Student: The target is a polyketide cyclase/dehydrase from Herpetosiphon, with this sequence: MPIGQVAFVNHCDIAAPRELCFRYISDFTHDPEWWLPVTSSQRICGQGLGAIYEQVASVGVLHFSSLIEITAYHPEQSMAFTITSHGVMHCQVQYDFSDHGGITTFTMSSTISFLPMWIRLIAPIFKGLLIQQVTSHFAILKQQIEMLAAVEA

The starting minibinder is: SREILEALFQAVAAAAILSSSDDDDEIERVIDAYADELYRAVRDAGGDPDDDSPGSRRMRRRLRPFLRRFFRSARDDDDDVPDVLLELLEFLLR

The predicted pose of the binder on its target:
Amino acid sequence: MPIGQVAFVNHCDIAAPRELCFRYISDFTHDPEWWLPVTSSQRICGQGLGAIYEQVASVGVLHFSSLIEITAYHPEQSMAFTITSHGVMHCQVQYDFSDHGGITTFTMSSTISFLPMWIRLIAPIFKGLLIQQVTSHFAILKQQIEMLAAVEA
Amino acid sequence: SREILEALFQAVAAAAILSSSDDDDEIERVIDAYADELYRAVRDAGGDPDDDSPGSRRMRRRLRPFLRRFFRSARDDDDDVPDVLLELLEFLLR
């Protein structure tokens, strides 16, 4: 593991078809609905592979923007993307979807590379917090998709 | 302590965003916001929901110098930023 790089994996089981989970999750314009810090998310250009989104998130009283680029796109199965926050971090993320008897297991694999040297030295302290924050957002995601599944049924 | 760690993470993220800023007024506003956030996190970990006591006001005043050092050191990319963060953490955990 390179110094200053943090990697972790999160998953959750969603009682919904894999197609619905992928359709909702892969459309990053939905991110403000389940990623609490994200205040806006817009597709800038492209569709599927190579699509670029711009997101704005809040950190306390500050707002910052990030660019997301989809680098791999396999509908209903998996996708990969990068997140770039200028001067702060580069993140590589993979989403995987598997179906087990009408329940979708959604897996998020993240690798974060921080840019400032002082952040690289302290980044490991925050790994557990990052994992927990993603887990709490997954609870909201699960609720949102399961409500959509009930409506579409 | 989780609340304290979350507040520290937000302060670290803010310092990273502000590291290219020359706006001292913006930095002071951020210091004020994170002093309140860190105080609230310490209060919640200690189980004291009331935050306007004389002791709590003294705590908030003491947090500002630590935060000012932290943001200033981070903006200058000083070698002592990890040490400043450690001092702040030790102050909060007492």

Tutor: The structures and binding effects here all come from computation, so they are plausible estimates rather than measurements.

Student: What happens with R2Q/A14E on the binder?

Tutor: This variant is predicted to bind more weakly, so the starting design remains the running best. R2, in the first helix, hydrogen-bonds to target Q132, while A14 only grazes target V59 and L62. The variant cannot be placed reliably, so its contacts are unknown. A charge beside those greasy residues may be costly, but the substitutions are not separated.

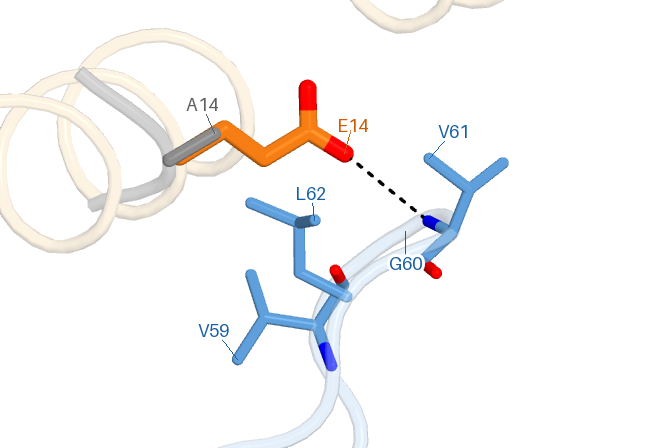
Binder substitution A14E is shown near target V59, G60, V61 and L62, with the old side chain gray, the new one orange and target residues blue. Each close-up shows one of several predicted models, with close polar atoms joined by dashes; the text counts only contacts that most of the models share.

Student: And I17K, in the same helix?

Tutor: Predicted binding is about the same, and the substitution is not kept. Like isoleucine, the lysine lies against target L62 and F64, presumably using its long hydrocarbon stem, and it adds a hydrogen bond to the backbone of target H63. Elsewhere, binder V12 and A13 gain contacts while V30 loses target L62, so the changes may balance.

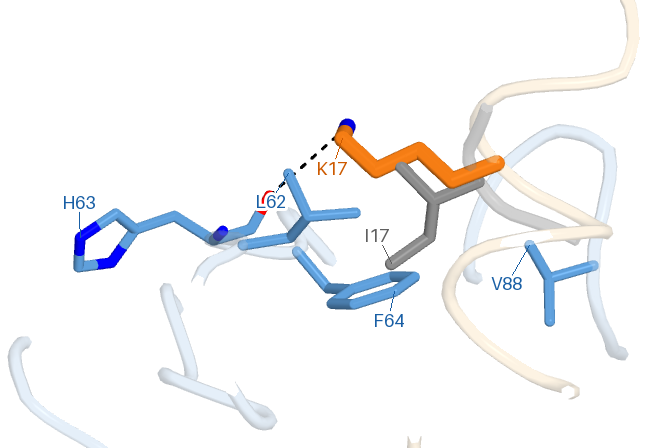
Binder I17K is shown with target L62, H63, F64 and V88.

Student: What does R2E/V12S do?

Tutor: It makes no clear difference in silico, so the start stays. Glutamate still hydrogen-bonds to target Q132, whose amide can partner either charge. Binder V12 touches target W118, I122 and F126, whereas serine reaches only W118. That smaller footprint seems tolerated, unless the glutamate offsets a cost.

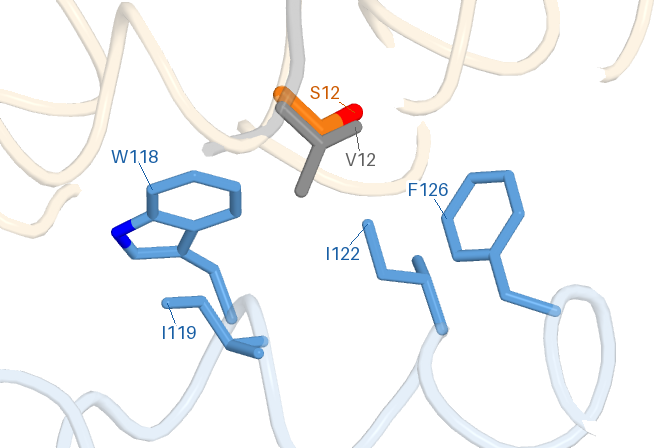
Binder V12S is shown with target W118, I119, I122 and F126.

Student: How about F9D/A16F?

Tutor: That pair is expected to hurt and is dropped. Binder F9 nestles against target F126, L129 and L130, and A16 meets target V88. The variant's position on the target is uncertain. Aspartate is a poor match for that hydrophobic patch, and phenylalanine may be too bulky at 16, so either could be responsible.

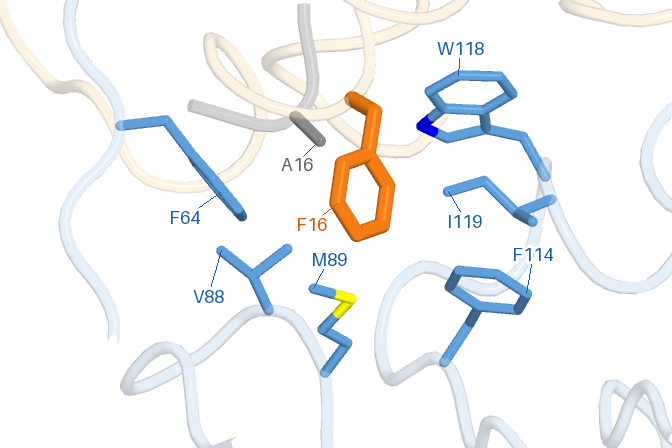
Binder A16F is shown among target F64, V88, M89, F114, W118 and I119.

Student: What about A13L?

Tutor: It is predicted to bind more tightly and becomes the running best. Alanine hardly reaches target V59, but leucine rests against it. Other first-helix residues also gain contacts: L8 with target F126, V12 with I119 and A16 with W118. The larger hydrophobic side chain probably fills spare room and helps seat the helix.

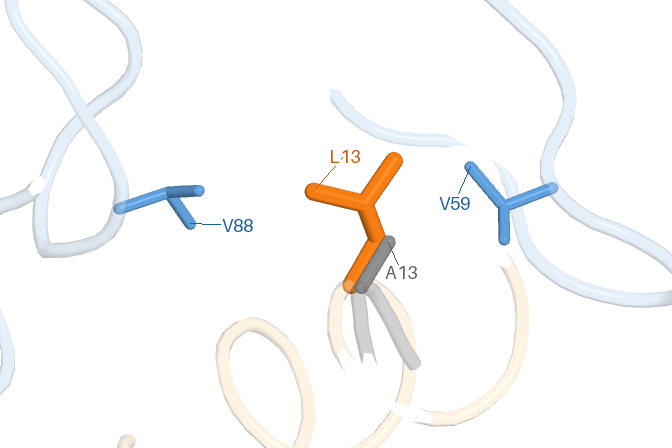
Binder A13L is shown with target V59 and V88.

Student: What if I17K/L18M is added to that?

Tutor: The variant outperforms the running best in silico, and both substitutions carry forward. K17 gives up isoleucine's contact with target V59, keeps L62 and F64, and again hydrogen-bonds to the H63 backbone. M18 touches target L62, as leucine did. Binder L13 shifts from target V59 to F64, and Y34 gains a hydrogen bond to the target V61 backbone. Flexible methionine may ease this rearrangement, but I17K's earlier neutral result came without L13, so the credit stays shared.

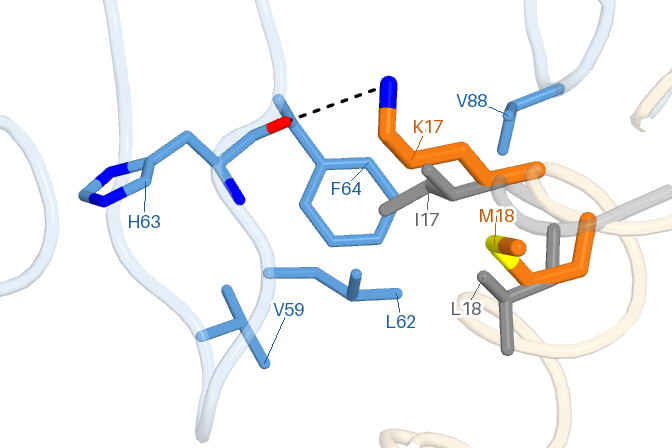
Binder I17K/L18M is shown with target V59, L62, H63, F64 and V88.

Student: How does Q10N/L85F fare?

Tutor: It is a better predicted binder and takes over as the running best. Position 10 touches target V59 with either amide. In the binder's fourth helix, L85 contacts target I122, while phenylalanine also spans I125 and F126. Nearby, binder P82 gains target W118 and L121. Wider coverage of this hydrophobic helix is a plausible explanation, though N10 may contribute.

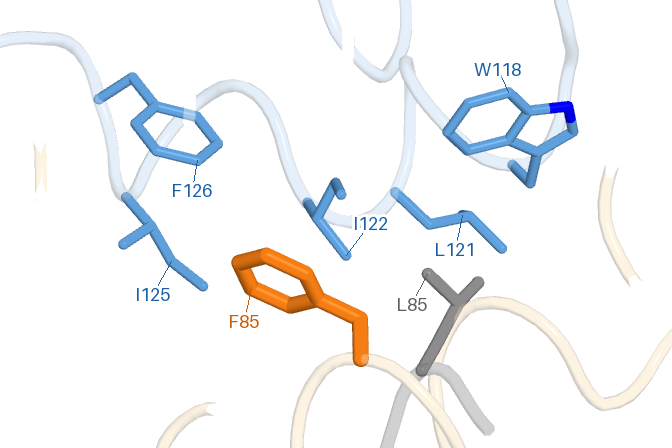
Binder L85F is shown with target W118, L121, I122, I125 and F126.

Student: And E6T/E90D?

Tutor: The prediction is essentially unchanged, so neither is kept. Binder E6 leans on target L129, while the shorter threonine only brushes L129 and Q133. Position 90 has no lasting target contact with either acid. Neither site appears to contribute much.

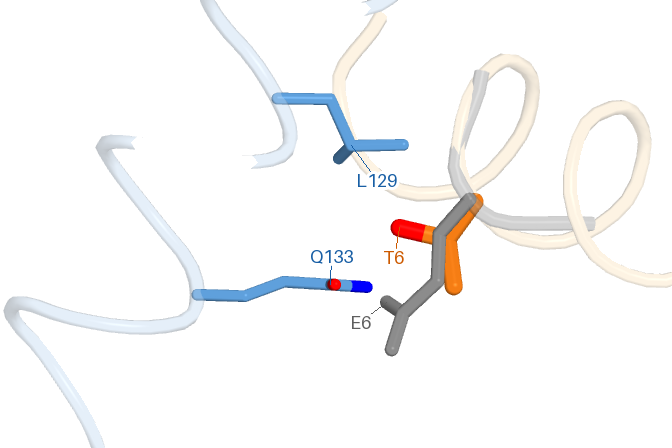
Binder E6T is shown with target L129 and Q133.

Student: What comes of L8Y/F85S?

Tutor: It is predicted to destabilize the complex severely, and the running best stands. Binder L8 and F85 both touch target F126, with F85 also covering I122 and I125. No dependable arrangement emerges for the variant. Small, polar serine would probably leave that greasy surface uncovered, and tyrosine may fit poorly at 8 as well.

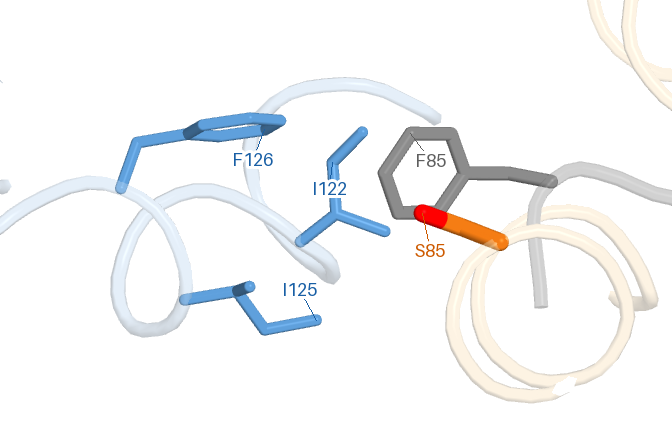
Binder F85S is shown with target I122, I125 and F126.

Student: What about Y34S/F70L/V81A?

Tutor: Together they are expected to help, and all carry forward. In the second helix, Y34 hydrogen-bonds to the backbone of target V59 and V61 and lies along G60 to L62, whereas serine merely skims V61. L70 and A81, in the third and fourth helices, keep touching target W118 with smaller side chains. Binder N10 gains target G60, but A16 loses W118 and K17 loses its hydrogen bond. These contacts don't explain the gain, although relief of crowding is possible.

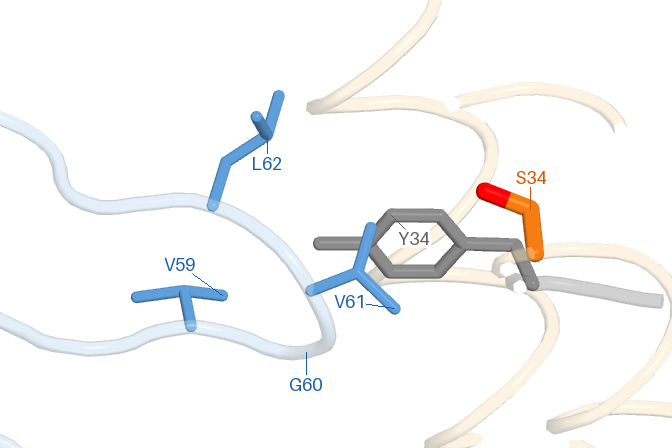
Binder Y34S is shown with target V59, G60, V61 and L62.

Student: What is the effect of L70T/D77I?

Tutor: This is a much poorer predicted binder, and it is discarded. Binder L70 sits against target W118, which threonine scarcely reaches. D77, in a binder loop, lightly touches target M117 and W118, while isoleucine makes no consistent contact. Both changes withdraw from the tryptophan, suggesting that it needs close neighbors, though their individual costs are unknown.

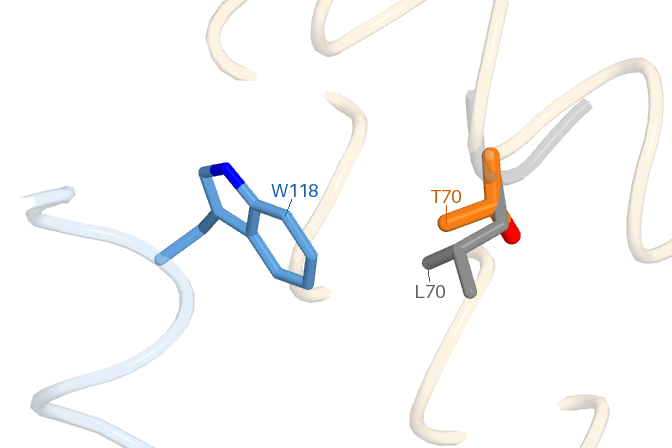
Binder L70T is shown with target W118.

Student: And V12L/A33Y?

Tutor: Predicted binding is far weaker, so the running best is unchanged. Leucine at 12 keeps target W118, I122 and F126 but loses I119. Tyrosine at 33 adds target G60 to alanine's contact with V61. Meanwhile, binder N10 loses target G60 and F85 loses I125, although K17 regains its hydrogen bond. The extra bulk may disturb the fit at either site, but the modest contact changes don't account for so large a drop.

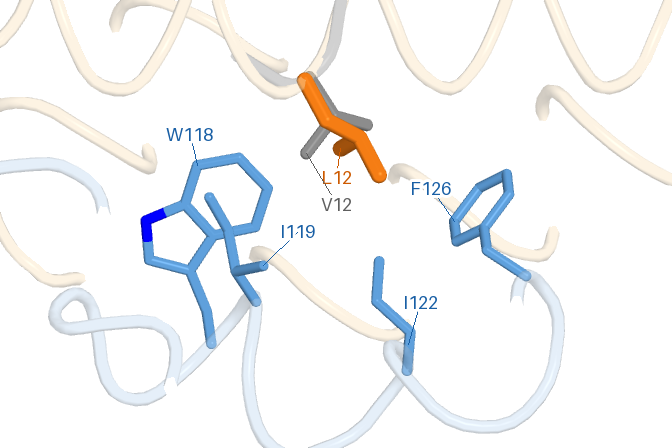
Binder V12L is shown with target W118, I119, I122 and F126.

Student: What does D79P/P82A do?

Tutor: It is predicted to stabilize the complex and becomes the running best. At the start of the fourth helix, D79 has no regular target partner, whereas proline meets target M117. A82 keeps target L121 but gives up proline's contact with W118. Binder D77 now touches target P116 and hydrogen-bonds to the M117 backbone, and K17's bond to target H63 returns. Binder V12 loses target I122, and F85 loses I125. Proline suits the very start of a helix, so moving it there may position the neighboring loop better.

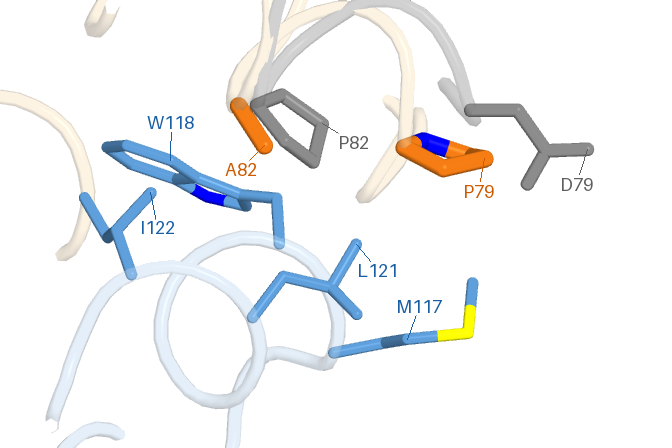
Binder D79P/P82A is shown with target M117, W118, L121 and I122.

Student: How about E37D/D76T?

Tutor: It neither helps nor hurts appreciably in silico and is not adopted. Either acid at binder position 37 only grazes target G60, and position 76 stays essentially clear of the target. Binder P79 loses target M117 without an evident penalty, so that contact may be dispensable.

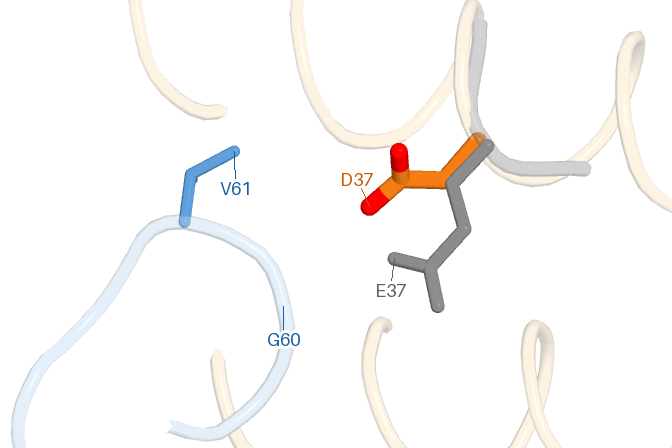
Binder E37D is shown with target G60 and V61.

Student: And R2Y/L8Y?

Tutor: The variant underperforms in silico and is set aside. Tyrosine at 2 extends arginine's contact with target Q132 to G128 and L129, and binder E6 gains a hydrogen bond to target Q133. Tyrosine at 8 loses leucine's faint contact with target F126. Added contacts evidently don't guarantee a better prediction. Both variants containing L8Y fare worse, which makes it suspect, but it never appears alone.

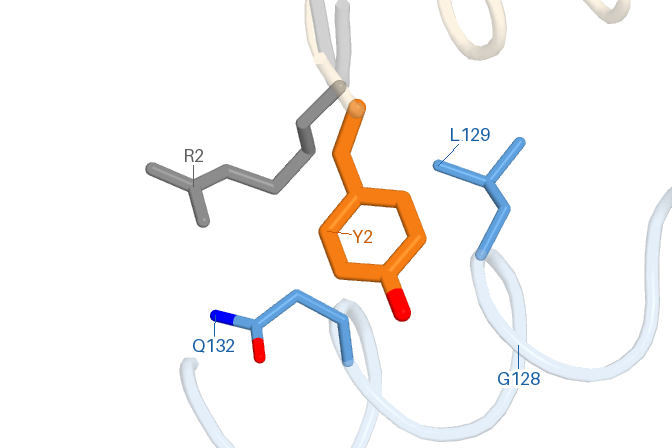
Binder R2Y is shown with target G128, L129 and Q132.

Student: Which design is best overall?

Tutor: The one carrying Q10N/A13L/I17K/L18M/Y34S/F70L/D79P/V81A/P82A/L85F. It is predicted to bind far more tightly than the start, and its interface is modelled with confidence. Its sequence is: SREILEALFNAVLAAAKMSSSDDDDEIERVIDASADELYRAVRDAGGDPDDDSPGSRRMRRRLRPFLRRLFRSARDDDPDAADVFLELLEFLLR

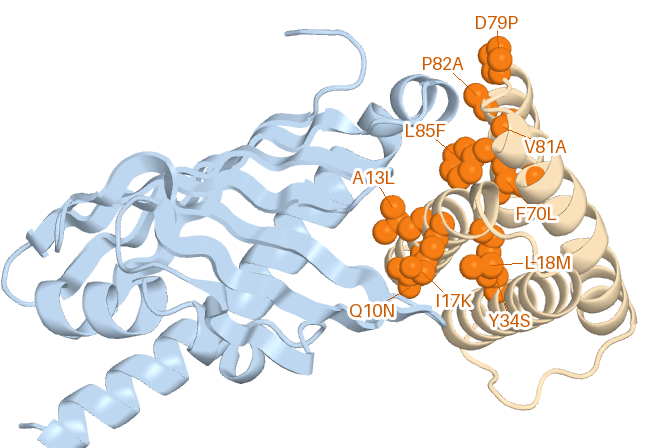
The final complex is shown with the target pale blue, the binder pale orange and side chains that differ from the start as orange spheres.

Student: So what does this target want from a binder?

Tutor: The predictions favor well-fitted hydrophobic coverage of two regions. Along the target helix from M117 to L130, binder F9 and F85 supply aromatic rings around target F126. Binder V12, A15, L70, A74 and A81 surround target W118 with small or medium nonpolar side chains. Beside them, D77 hydrogen-bonds to the target backbone, supported perhaps by proline at 79 and alanine at 82.

On the target's V59 to F64 stretch, the predictions favor leucine at binder position 13, the only gain traced to a single substitution. K17 and M18 offer long, flexible chains to target L62, with lysine also reaching the backbone, while small residues suffice at 33 and 34. Binder positions 6, 37, 76 and 90 tolerate the polar replacements tried.

The predictions caution against charges at 9 or 14, small polar residues at 70 or 85, isoleucine at 77, tyrosine at 2 or 8, and extra bulk at 12, 16 or 33. Each of those warnings comes from paired substitutions, so it is firmer for the pair than for either member.